Side-chain chemistry at an antibody interface with K structural protein

The site considered here on K structural protein mixes hydrophobic and aromatic side chains on its strands with histidines, charged groups and glycine backbone in its loops. An antibody Fv binding there has to cover nonpolar surface while compensating polar groups for the water they lose. All structures and binding outcomes described here are computed rather than measured.

Target sequence: MDLNLKVESFTQDRRDWLGSAHGTDAPVSVTLDVSKFTKATHYPDGYIKSGLPLGKITTGGKYGPYDDTATDGRQTLVGFLFTAQDVDARKVASTSVVGSMLIHCFIREAKLPVAVDAAGKTDVAGRIIFV

Starting Fv: VH: DVQLQESGPSLVKPSQTLSLTCSVTGDSISLYFWSWIRKFPGNRLEYMGYVFFSGSTSYNPSLKSRISITRDTSKNQYYLDLNSVTTEDTATYYCANILSDYWGQGTLVTVSA VL: DIVLTQSPATLSVTPGNSVSLSCRASQSVNSALHWYQQKSHESPRLLIKYASTRASGIPSRFRGRGRGTRFRLSINSVETEDFGMYFCQQFYNELFTFGGGTKLEIK

Binder residues are marked HC (heavy chain) or LC (light chain), and unmarked residues belong to the target. Numbering is sequential along each chain and follows no antibody scheme. Each variant is made from, and compared with, the baseline, meaning the best design so far.

The first mutation is HC F33→L in CDR-H1. The starting design cannot be placed reliably on the target, so the phenylalanine's contacts are unknown. The change is predicted to strengthen binding and becomes the baseline. HC L33 lies against H104 and R127 and forms a backbone-to-backbone hydrogen bond with G126. The smaller side chain may let the two backbones meet more comfortably.

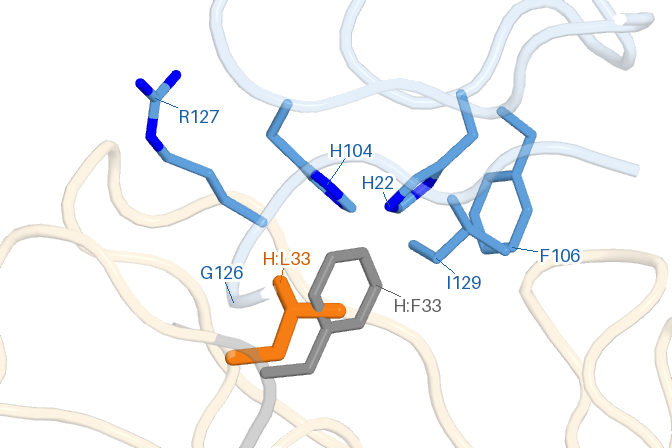
HC F33→L near H104, G126 and R127, with the old side chain gray, the new one orange and target residues blue. The close-ups each come from a single predicted structure, whose polar contacts are dashed; the description keeps to bonds found in a majority of the models.

LC Y92→R replaces a CDR-L3 tyrosine that rests on V131. Computed binding is essentially unchanged, and the baseline stays. The arginine only grazes F106 and V131, while LC Y50 gains contact with F130. The ring at LC 92 appears dispensable.

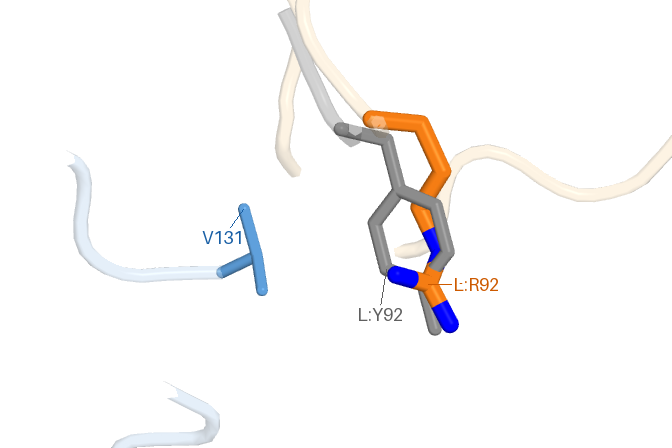
LC Y92→R beside V131.

HC L31→E, HC Y32→S and HC Y50→N together replace a leucine touching R127, a tyrosine touching G126, and a tyrosine that both packs against and hydrogen-bonds to H22 and H104. Computed binding goes down sharply, and the variant is dropped. No dependable binding geometry remains. Exchanging large side chains for more polar ones probably removes needed packing, though no single mutation can be blamed.

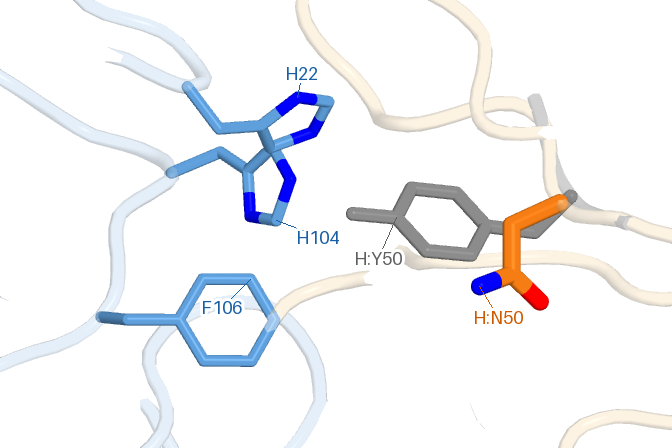
HC Y50→N laid onto the earlier pose, with H22, H104 and F106.

The next variant combines HC S56→D, HC L99→F and LC Y92→R. The serine skims H22 and G23, the leucine contacts G126 and I129, and the tyrosine meets V131. This design is predicted to bind more tightly, and all three mutations are kept. HC D56 sits against H22 and hydrogen-bonds to the G23 backbone, despite the nearby negative charge of D25. HC F99 covers I129, and LC R92 hardly reaches V131. HC Y50 trades H104 for F106, while HC F52 gains H22 and G23. Since LC Y92→R was neutral alone, the gain probably comes from one or both HC mutations.

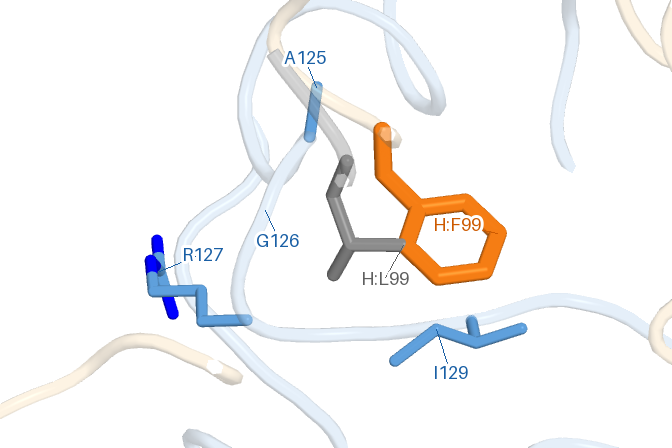
HC L99→F with A125, G126, R127 and I129.

HC Y50→F, HC F99→M and LC E94→D alter, respectively, a hydrogen-bond partner of H22, the ring on I129, and a glutamate that bonds to S20 and touches H22. The combination is predicted to weaken binding and is set aside. HC F50 still contacts H22 and F106 but has no hydroxyl for the hydrogen bond. HC M99 retains I129, LC D94 bonds to H22 instead of S20, and HC D56 moves its bond from G23 to H22. The rearranged polar network may account for the loss.

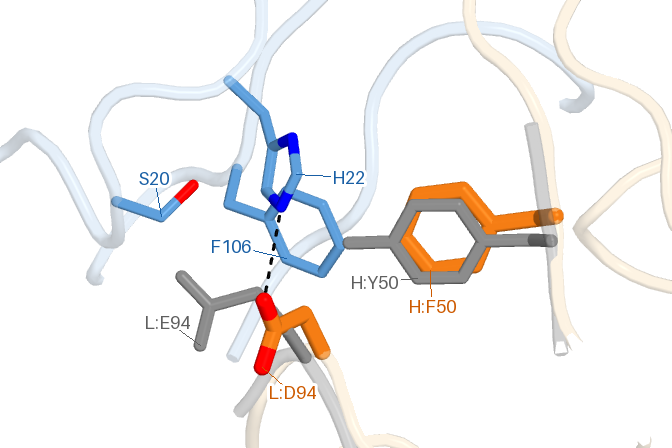
LC E94→D and HC Y50→F around S20, H22 and F106.

HC S54→G and HC S100→K replace one serine at the fringe of G23 and D25 and another hydrogen-bonded to the A125 backbone. Computed binding goes up, and both enter the baseline. HC G54 only brushes D25, and HC K100 lies along G126. H104 gains packing from HC L31 and a hydrogen bond from the HC Y32 backbone, but the bonds from HC N97 to G126 and LC K49 to T122 disappear. These mixed changes do not clearly explain the improvement.

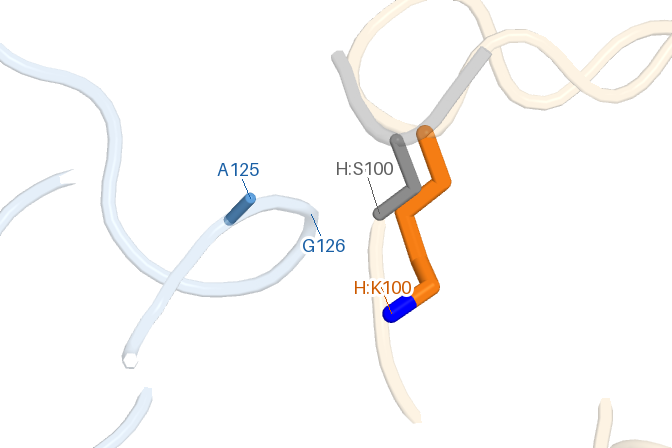
HC S100→K next to A125 and G126.

HC L33→F restores the original residue at the position backbone-bonded to G126. It comes with HC S58→G, where the serine scarcely meets H22, and HC I98→L, where there is no stable target contact. The variant is predicted to bind far more weakly and is discarded. HC F33 keeps the backbone bond and contacts F106, R127 and I129, while the other new residues make no lasting contact. However, HC Y32 loses its bond to H104, and HC F52 loses G23 and C105. The larger ring may displace its neighbours, consistent with the earlier preference for leucine, although the other mutations could also alter loop shape.

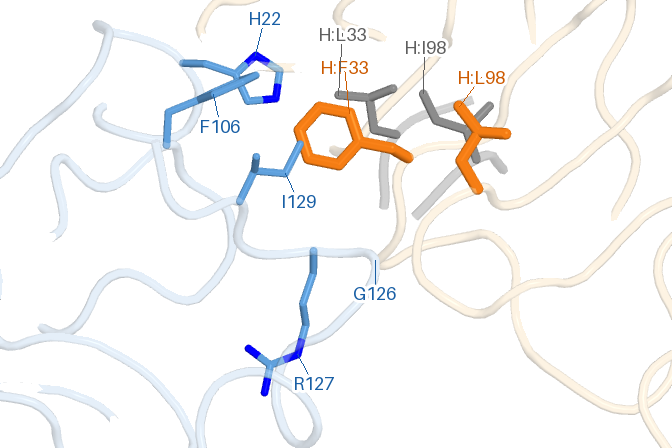
HC L33→F and HC I98→L with F106, G126, R127 and I129.

HC N97→E changes a residue in marginal contact with G126, and LC F91→L changes a ring resting on I129. Together they are predicted to weaken binding greatly, so neither is kept. The Fv no longer adopts a well-defined position. A charge introduced near the interface, reduced coverage of I129, or both could be responsible.

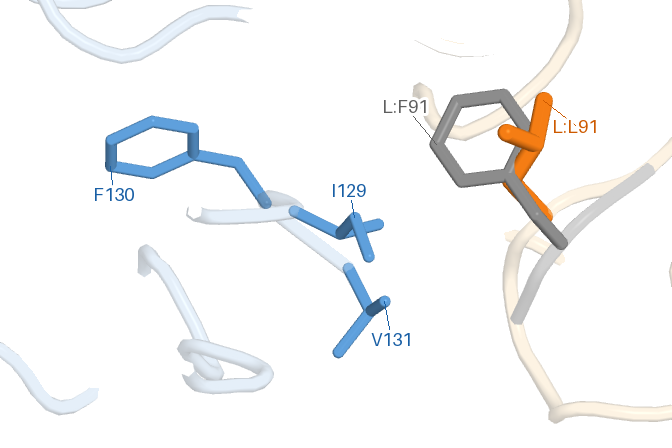
LC F91→L superimposed on the earlier pose, with I129, F130 and V131.

In HC Y32→H with HC Y50→L, the first tyrosine contacts G126 and R127 and bonds through its backbone to H104, while the second engages H22 and F106. Computed binding goes down steeply, leaving the baseline in place. The Fv docks differently, with HC H32 just reaching G19 and S20 and HC L50 lacking a steady partner. One or both tyrosines probably help set the orientation.

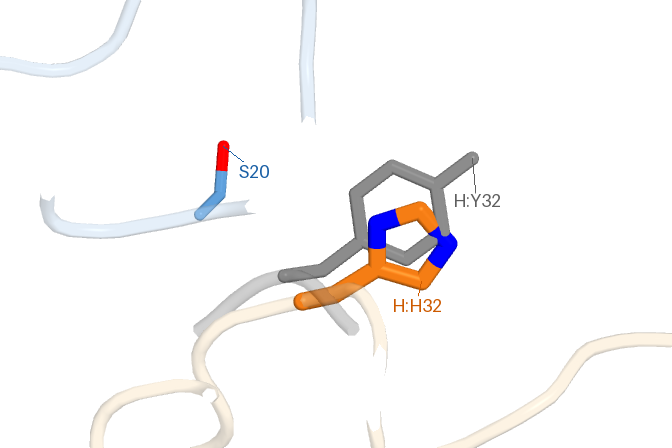
HC Y32→H near S20, with the old binder laid onto the new pose.

LC F96→E replaces a CDR-L3 ring that lies against F106. This single mutation is predicted to weaken binding severely and is rejected. The complex cannot be modelled with confidence. A carboxylate is costly to strip of water and cannot reproduce aromatic packing, which likely makes it a poor partner for F106.

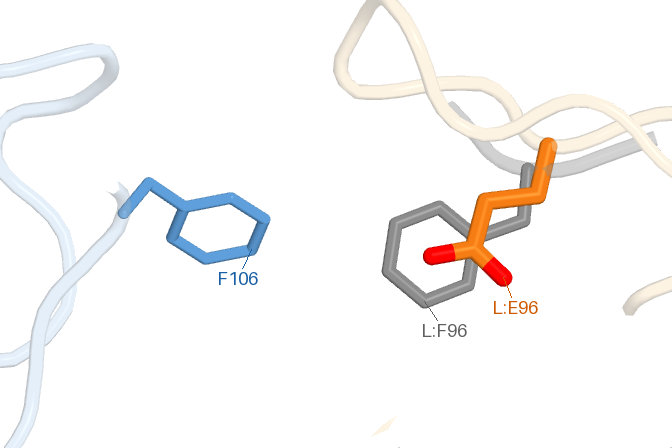
LC F96→E laid onto the earlier pose beside F106.

HC F52→N and LC Y50→I change a ring spanning H22, G23, H104, C105 and F106, and a tyrosine that contacts K121 and F130 and hydrogen-bonds to the F130 backbone. The resulting Fv is predicted to bind much more weakly and is not retained. It has no reliable placement, plausibly because aromatic contacts are removed from two parts of the site at once.

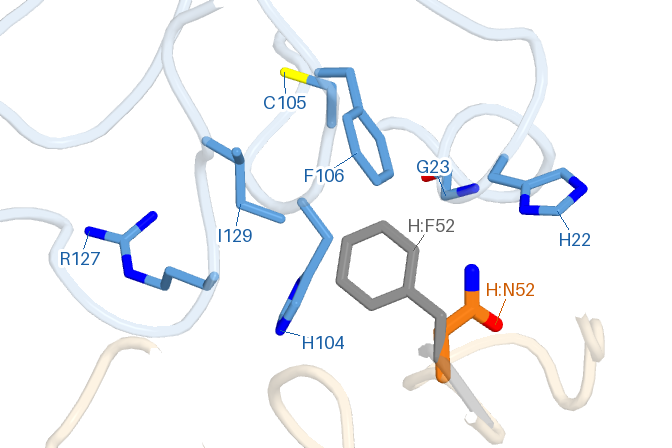
HC F52→N overlaid on the earlier pose, among H22, G23, H104, C105 and F106.

HC F52→L changes that same broadly contacting ring, now alongside LC F91→P at the contact with I129. Computed binding goes down by a wide margin, and the baseline stands. Again no clear geometry emerges. Leucine may be too small to fill the ring's space, and proline may distort CDR-L3, but their effects cannot be separated.

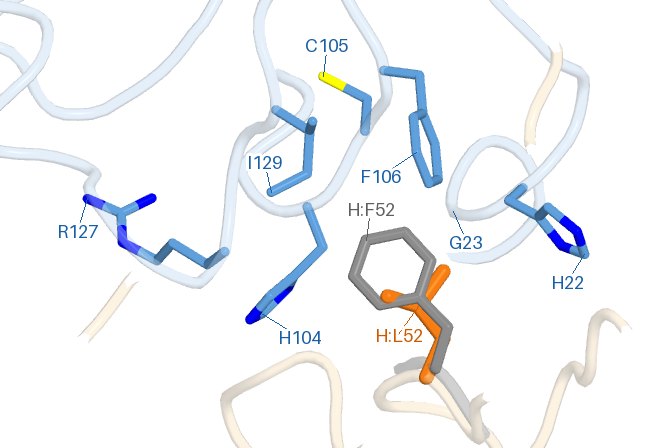
HC F52→L with H22, G23, H104, C105 and F106.

LC R92→I removes a positive charge close to the similarly charged R108. Predicted binding stays about level, so arginine remains. The isoleucine settles against V131, yet neither this contact nor the removal of like charge brings a clear benefit. With tyrosine, arginine and isoleucine behaving similarly, the position seems peripheral.

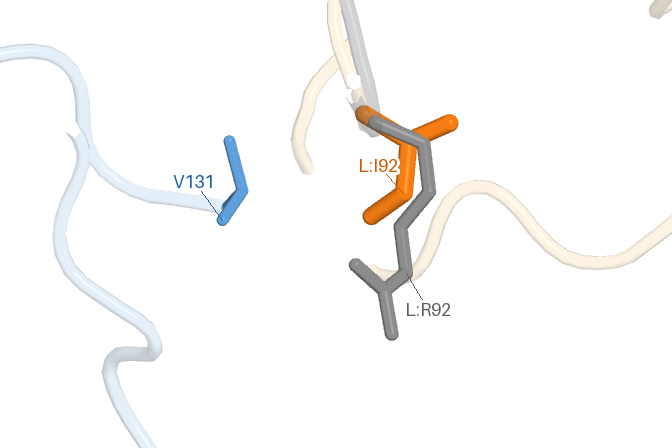
LC R92→I beside V131.

HC Y50→F, now alone, removes the hydroxyl from a tyrosine that hydrogen-bonds to H22 and lies against H22 and F106. The variant is predicted to bind more weakly, and tyrosine stays. The phenylalanine makes only glancing contact with those residues, HC F52 loses G23, and HC D56 again switches its bond from G23 to H22. This isolated change suggests that the hydroxyl both secures the ring and organizes neighbouring contacts.

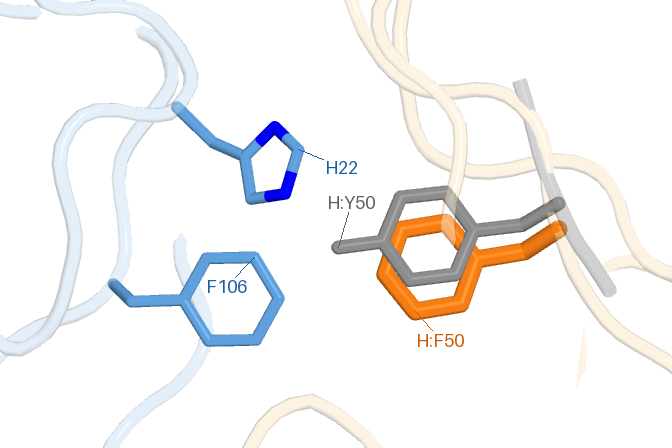
HC Y50→F with H22 and F106.

HC G55→S, at a position with no persistent target contact, is paired with LC E94→N, where the glutamate hydrogen-bonds to S20 and touches S20 and H22. Computed binding goes up, and both are carried forward. HC S55 still has no steady partner, while LC N94 preserves the S20 bond and H22 contact without a charge. HC L31 shifts from H104 to I103 and R127, HC F52 regains R127, and HC D56 is no longer close to D25, although HC Y32 loses its bond to H104. Better packing and less repulsion may contribute, but neither mutation can be credited alone.

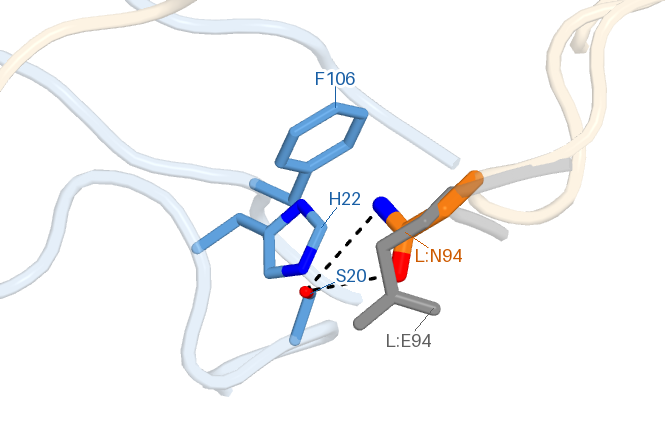
LC E94→N near S20, H22 and F106.

LC Y50→D replaces the CDR-L2 tyrosine that lies across K121 and F130 and bonds to the F130 backbone. It is predicted to weaken binding drastically and is not adopted. No trustworthy pose is found. Aspartate could in principle pair with K121, but it probably lacks the reach and surface to replace the tyrosine.

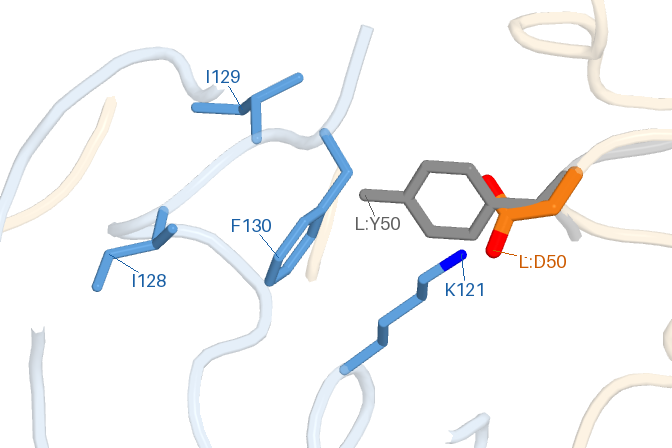
LC Y50→D laid onto the earlier pose, with K121 and F130.

HC L33→P and HC F53→I replace the leucine that touches F106 and bonds to G126, and a ring resting on D25, A26 and H104. The variant is predicted to bind far more weakly, and the baseline holds. In a different pose, HC P33 contacts H104 and R127, while HC I53 only skirts I103. Proline lacks an amide hydrogen and constrains the backbone, which could explain the missing G126 bond. Losing the ring at HC 53 may add to the cost.

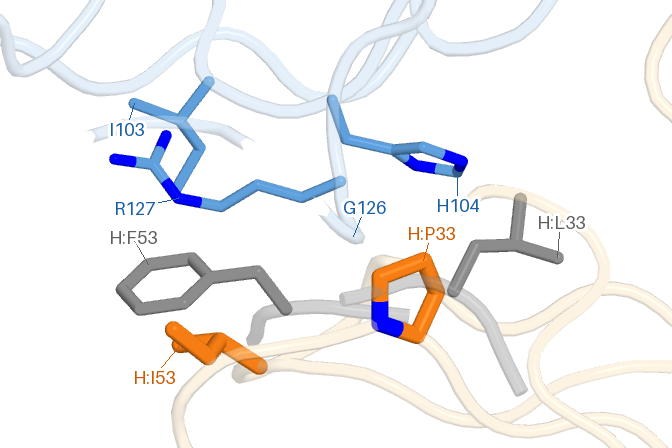
HC F53→I and HC L33→P near I103, H104, G126 and R127, with the old binder laid onto the new pose.

The best design overall carries HC F33→L, HC S54→G, HC G55→S, HC S56→D, HC L99→F, HC S100→K, LC Y92→R and LC E94→N. It is predicted to bind far more tightly than the starting Fv, with a confidently modelled interface.

Final Fv: VH: DVQLQESGPSLVKPSQTLSLTCSVTGDSISLYLWSWIRKFPGNRLEYMGYVFFGSDTSYNPSLKSRISITRDTSKNQYYLDLNSVTTEDTATYYCANIFKDYWGQGTLVTVSA VL: DIVLTQSPATLSVTPGNSVSLSCRASQSVNSALHWYQQKSHESPRLLIKYASTRASGIPSRFRGRGRGTRFRLSINSVETEDFGMYFCQQFRNNLFTFGGGTKLEIK

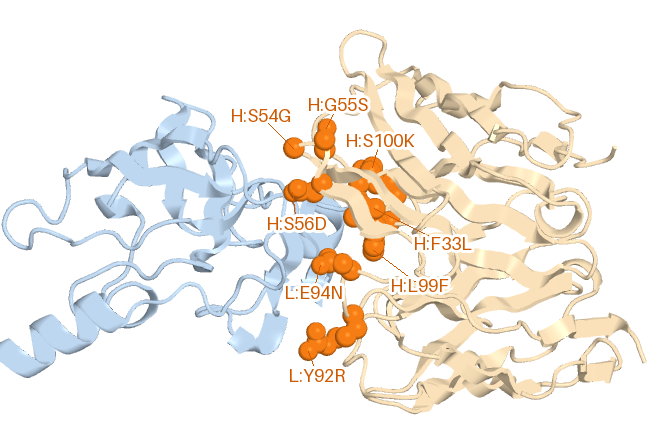
The final complex, with the target pale blue, the binder pale orange and side chains that differ from the start as orange spheres.

For this target, the predictions favor a largely aromatic surface held in place by hydrogen bonds. The clearest preferences come from single mutations: leucine over phenylalanine at HC 33 beside G126, tyrosine at HC 50 with its hydroxyl on H22, tyrosine at LC 50 against K121 and F130, and phenylalanine at LC 96 on F106. Combined mutations suggest, less directly, keeping rings at HC 32 over G126 and R127, at HC 52 and HC 53 around H104, and at HC 99 and LC 91 on I129. They also support small polar partners for the loop from S20 to G23, namely aspartate at HC 56 and asparagine at LC 94.

LC 92 tolerates varied chemistry. Elsewhere, the predictions favor avoiding acidic or smaller replacements for the contacting rings, added bulk at HC 33 and, more tentatively, proline at HC 33 or LC 91.